# Mutations at the interface of a minibinder and an Amycolatopsis DUF6292 protein

The target was a DUF6292 domain-containing protein from Amycolatopsis.

Target sequence: MSSLIDSDVEYRFNRGLRGYLEAVTSALGIGLESCTVDLDTPVSAYIAIDWRLARFPGRDVALIWDEQHGWAATIEAGCGEDVIVLAYLGGDEVLPDPRQVVRFLAALRADDHSLGQPDPPGIRQPGNHDELLDRLG

Starting binder: PIRRRRFYASGVRSEEDIRAFAELLEQSRDLLSEDDYDLFSALVEMAEGYGFGVTSYLEVLERIVARHAQ

The two are predicted to dock like this:
Amino acid sequence: MSSLIDSDVEYRFNRGLRGYLEAVTSALGIGLESCTVDLDTPVSAYIAIDWRLARFPGRDVALIWDEQHGWAATIEAGCGEDVIVLAYLGGDEVLPDPRQVVRFLAALRADDHSLGQPDPPGIRQPGNHDELLDRLG
Amino acid sequence: PIRRRRFYASGVRSEEDIRAFAELLEQSRDLLSEDDYDLFSALVEMAEGYGFGVTSYLEVLERIVARHAQ
């Protein structure tokens, strides 16, 4: 496997994923600067949320995405190394329509737990970024 | 930023596990900051009210307790 092919796939995937995350942050009404991407396997992204849940007033809220499980709503615990997942969005799609992500987070903010699931959904295996590119494109 | 983070999902609801978690929380009270106690109390309330489990959250509580023991 040549390094030129690997570099092209990673470049295109990074660009496509950042475009998708920009659509999500735009739909949430926040800036892309709130989003961090980690391209190590499993590929993941983190979106800092600038408000807190009434149920957990002392904890920062985040949306986390990874290539295996899709979206999750989380809070941070203790020393910051522990992340408590409150819910996964679920479904079959690892890259769902940004409006679906907005509705999921809004429901959780209203203490409505009907739009997610407690268990991590096994939507796909990590890696195979050519396949993820196809989903983005 | 998200590298080296540990993720804890609630899991399947079990009333026995919720009781055990609540008991461990009270037994560990004097090892916890007020913020951590409030966090775990809210997780118990959420599990009791909305059908969430707590099994994976026990790992977070145990890690905090173990840190104070060492």

All structures and effects described here were computed from models of the interface, not measured.

## The N-terminal loop and helix 2

The first mutant carried R3K in the binder's N-terminal loop, where arginine had only grazed target D38 and D40. Predicted affinity rose. The lysine formed a salt bridge with target D38 and hydrogen bonds to S44 and the backbone of D40 and P42. With the charge unchanged, its compact amino group probably fitted this polar site better. This mutant became the reference, the design on which further mutations were made and judged.

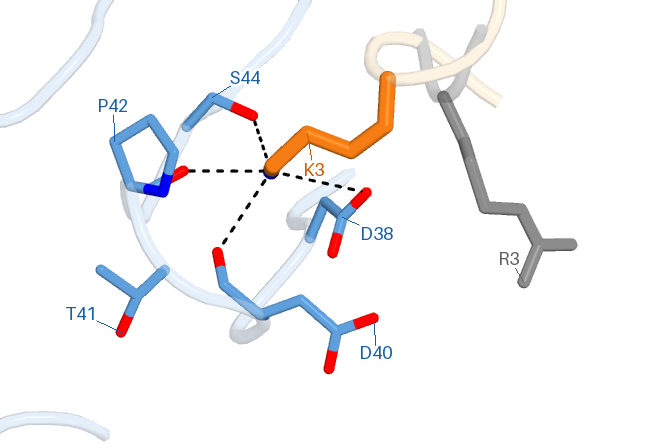
R3K beside target D38, D40, P42 and S44, with the old side chain gray, the new one orange and target residues blue. Only one of the repeated predictions is pictured each time, with dashes for its possible hydrogen bonds; some don't hold up in repeat predictions, and the text doesn't count them.

D36M, in helix 2, replaced an aspartate that formed a salt bridge with target R59. The mutant ranked far worse. Methionine made only glancing contact with target R59 and A77, and binder R5 and Y8 lost polar contacts. Binder D35 gained a salt bridge to the same arginine, but apparently could not stand in for its neighbour.

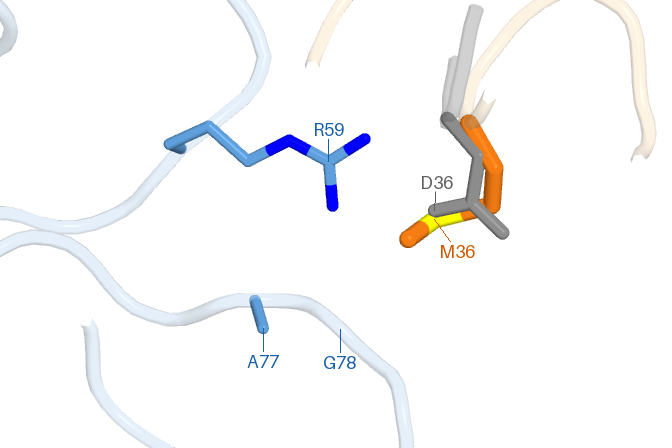
D36M with target R59, A77 and G78.

Further along the helix, A42E changed an alanine lying against target R55 and F56. Predicted affinity fell. Glutamate kept both contacts and added a salt bridge to R55, while binder F7 lost touch with target V85. Accommodating the longer side chain may have cost more than the charge pair returned.

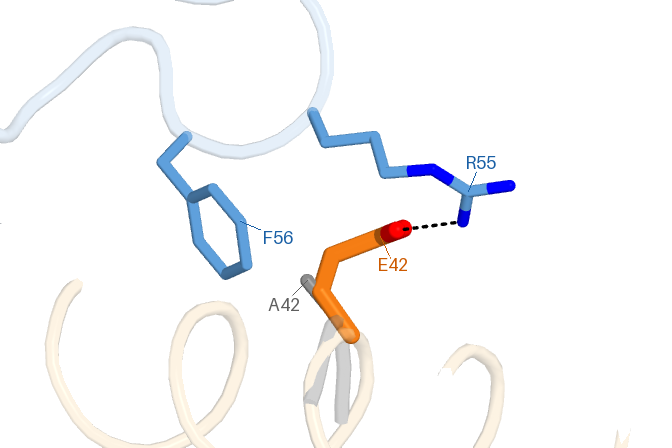
A42E with target R55 and F56.

Back in the N-terminal loop, R5Y removed an arginine that paired with target E76 and leaned on E81 and V83. This ranked far below the reference. Tyrosine met target I64 and V83, but the binder shifted, and its R6 lost the backbone hydrogen bonds to target E81 and V83. The arginine likely helped keep binder strand 1 aligned with the target's strand.

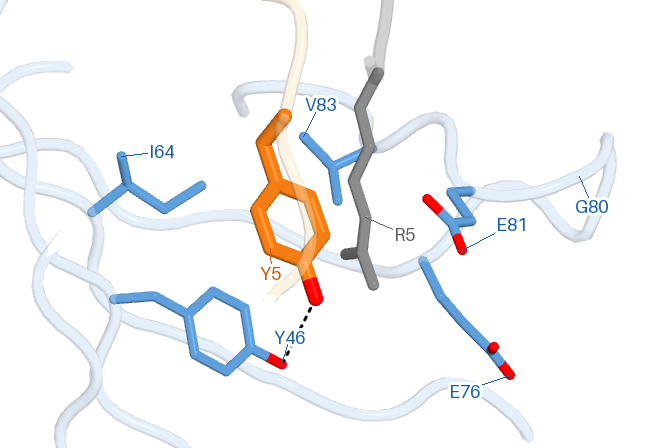
R5Y among target I64, E76, E81 and V83.

## The loop after strand 1 and the face of helix 2

G11R put a long, charged side chain in the loop after strand 1, where glycine had skimmed target P118 and D119. The mutant ranked worse. Arginine brushed D119 without forming a salt bridge, and although binder A9 gained contact with target V85, binder F52 parted from target H113. The added charge seemed to find little use.

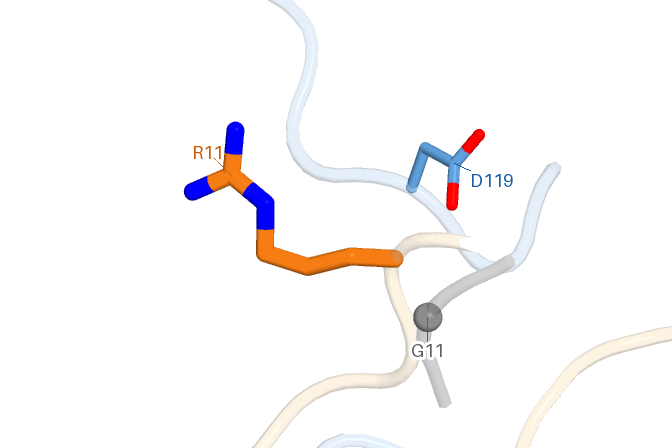
G11R near target D119.

A42L offered a hydrophobic replacement for the alanine facing target R55 and F56. Predicted affinity fell sharply, and the binder could no longer be placed reliably on the target. Taken with A42E, this suggested a shortage of room, which a flexible glutamate with a charged partner could tolerate better than a branched leucine.

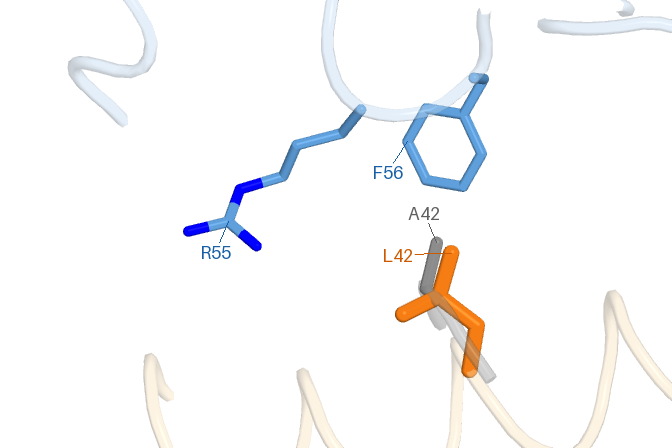
A42L with target R55 and F56.

With G11Y, an aromatic ring took the place of the glycine near target P118 and D119. It ranked below the reference. Tyrosine rested on target P120 and binder A9 reached target V85, but binder F7 and L39 lost their respective contacts with target V85 and I84. Since both replacements did worse, the loop may have depended on glycine's small size or backbone freedom.

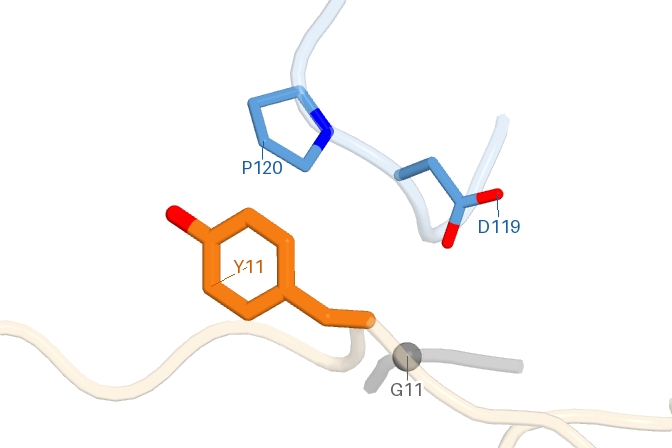
G11Y beside target D119 and P120.

L39F enlarged a helix 2 leucine nestled among target F56, R59, A77 and I84. The ranking was essentially unchanged, and leucine was retained. The ring exchanged target A77 for I75, while binder D35 traded its backbone hydrogen bond to target R59 for a salt bridge. This patch appeared to accept either hydrophobic shape.

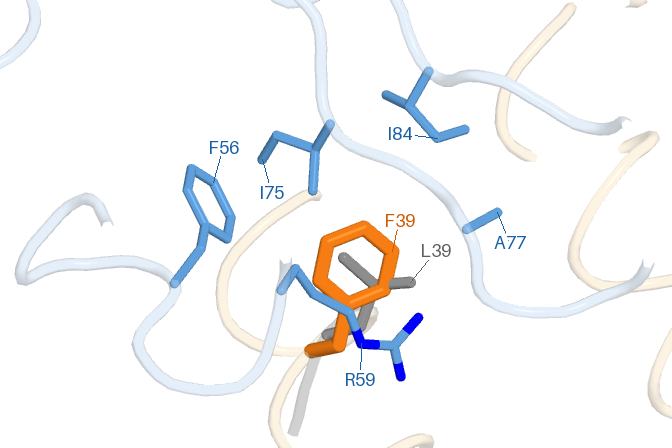
L39F among target F56, R59, I75, A77 and I84.

## Around target H113 and P118

F52R changed a phenylalanine in the loop after helix 2 that lay against target H113 and P118. Predicted affinity rose substantially, making this mutant, which also carried R3K, the reference. Arginine kept the P118 contact and hydrogen-bonded to the backbone of target L86 and H113. Binder Y50 also gained a hydrogen bond to the backbone of target H113 and a contact with S114. The likely advantage was that arginine could donate bonds to carbonyl oxygens, which a phenyl ring cannot satisfy.

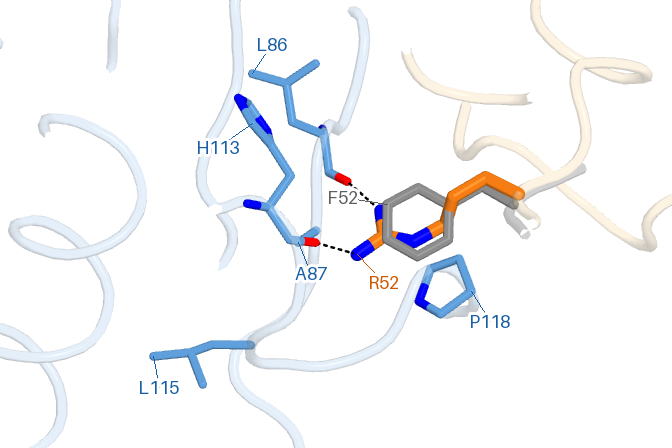
F52R with target L86, H113, L115 and P118.

S10G removed a serine in the loop after strand 1 that made light contact with target V85 and P118. Predicted affinity held about level, so serine stayed. Glycine sat just as loosely, suggesting that the hydroxyl mattered little. Binder R52 exchanged its bond to the backbone of target L86 for bonds to L115 and G116, and binder V60 lost contact with target D82.

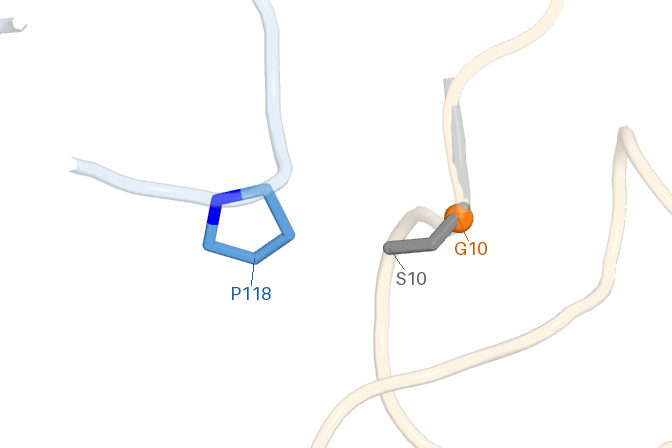
S10G near target P118.

In helix 2, Y50Q replaced a tyrosine that touched target H113 and S114 and bonded to the backbone of D111 and H113. The mutant ranked alongside the reference and was not carried forward. Glutamine still lay against H113 and hydrogen-bonded to it, which may have been enough to make up for the ring.

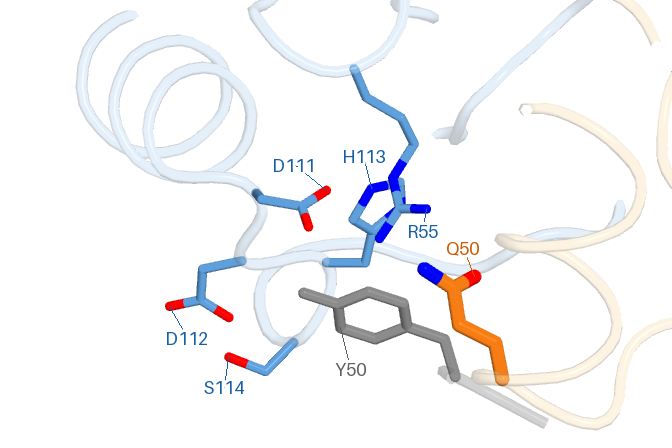
Y50Q with target D111, H113 and S114.

## Strand 1 and its surroundings

A9L added bulk just after strand 1, where alanine sat at the fringe of target V85, Y88, P118 and P120. The mutant ranked far worse, and the prediction gave no trustworthy binding arrangement. Leucine may have crowded the end of the paired strands, though there were no reliable contacts to confirm it.

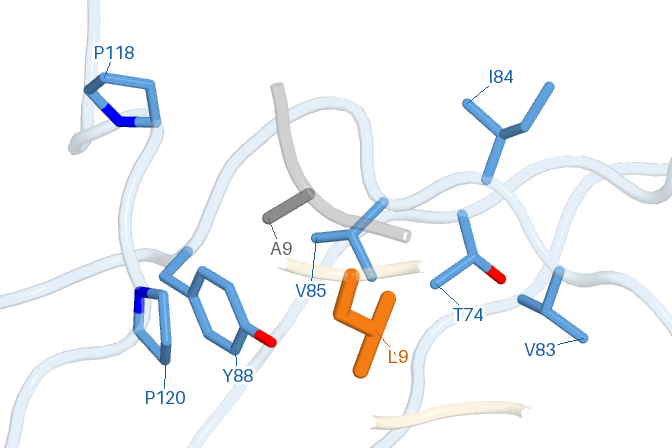
A9L laid onto the earlier design's pose, with target V85, Y88, P118 and P120.

Within the strand, F7R exchanged a phenylalanine that covered target I64, V83 and V85. Predicted affinity dropped. Arginine found no lasting partner, and the binder moved, gaining contacts through its E45 and Y50 but losing those of I2 and the salt bridge from R5 to target E76. A charged group was presumably a poor match for this nonpolar patch.

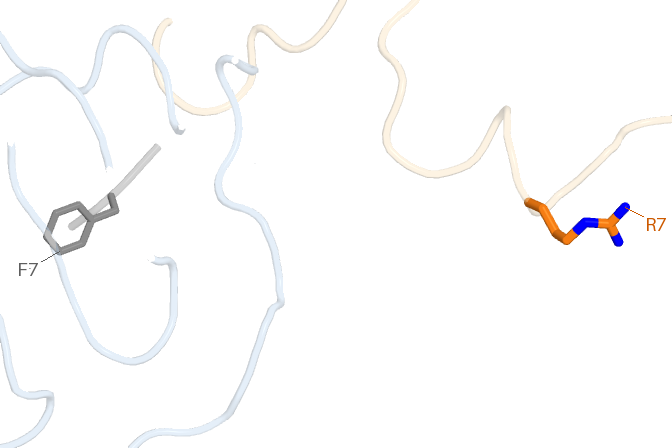
F7R, with the old binder laid onto the new pose.

## The helices over target I84, and the N-terminus

V60L lengthened a helix 3 valine that touched target D82. The mutant ranked better and became the reference. Leucine kept that contact and also reached target I84, although binder L39 lost target A77. The extra carbon probably extended hydrophobic coverage of the target strand.

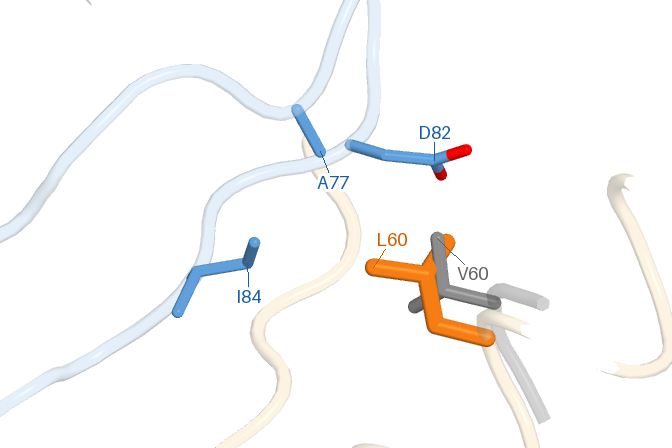
V60L with target A77, D82 and I84.

L43K placed lysine in helix 2 where leucine had rested on target F56 and I84. Predicted affinity fell steeply. The modelled complex was too uncertain to read contacts from, but burying a charge against these hydrophobic residues was a plausible cause.

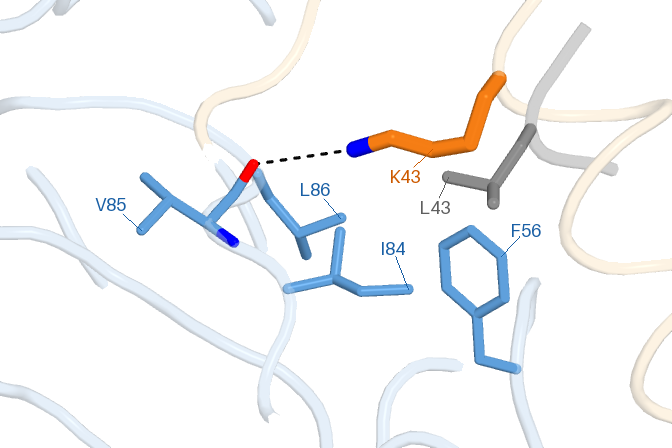
L43K with target F56, I84, V85 and L86.

In the N-terminal loop, I2E replaced an isoleucine lying on target A45 and Y46. The ranking was much worse. Glutamate held no consistent contact, and while binder R4 settled against target Y46 and E81, binder R6 lost its backbone bonds to target E81 and V83. The isoleucine may have served as a hydrophobic anchor that steadied the nearby strand pairing.

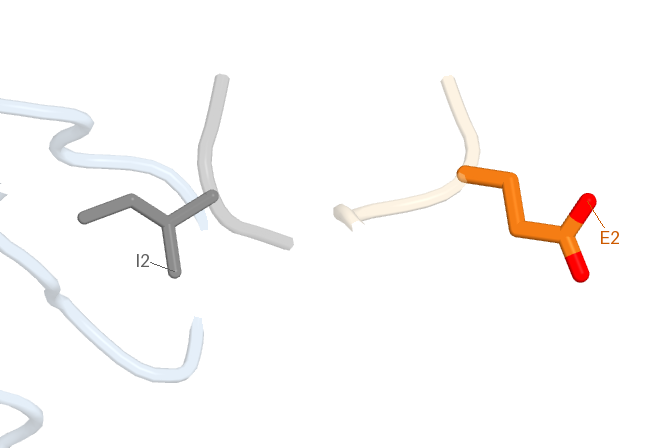
I2E, with the old binder laid onto the new pose.

## The whole interface

The best design of the series combined R3K, F52R and V60L, and it ranked far better than the start, with a confidently predicted interface.

Final binder: PIKRRRFYASGVRSEEDIRAFAELLEQSRDLLSEDDYDLFSALVEMAEGYGRGVTSYLELLERIVARHAQ

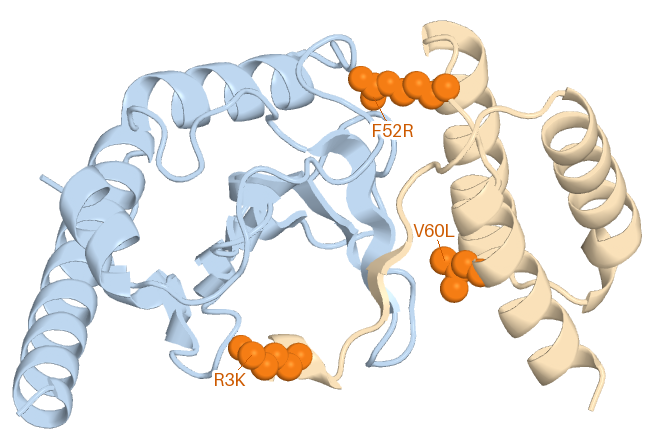
The final complex, with the target pale blue, the binder pale orange and the side chains changed by R3K, F52R and V60L as orange spheres.

The predictions favored a binder that paired its backbone at R6 and Y8 with target E81, V83 and V85, then surrounded that pairing with hydrophobic side chains. Binder F7 covered target I64, V83 and V85, and binder I2 lay on target A45 and Y46. From the helices, L43 and either leucine or phenylalanine at 39 met target F56 and I84, while leucine at 60 did better than valine.

Around this core, the preferred binder residues were lysine at 3 for target D38 and the adjoining loop, arginine at 5 near target E76 and E81, aspartate at 36 for target R59, and arginine at 52 for the backbone of target L86 and H113. Binder position 10 accepted serine or glycine, and position 50 tyrosine or glutamine. The predictions argued against placing charge at binder positions 2, 7 or 43, removing it at 5 or 36, and adding bulk at A9, G11 or A42.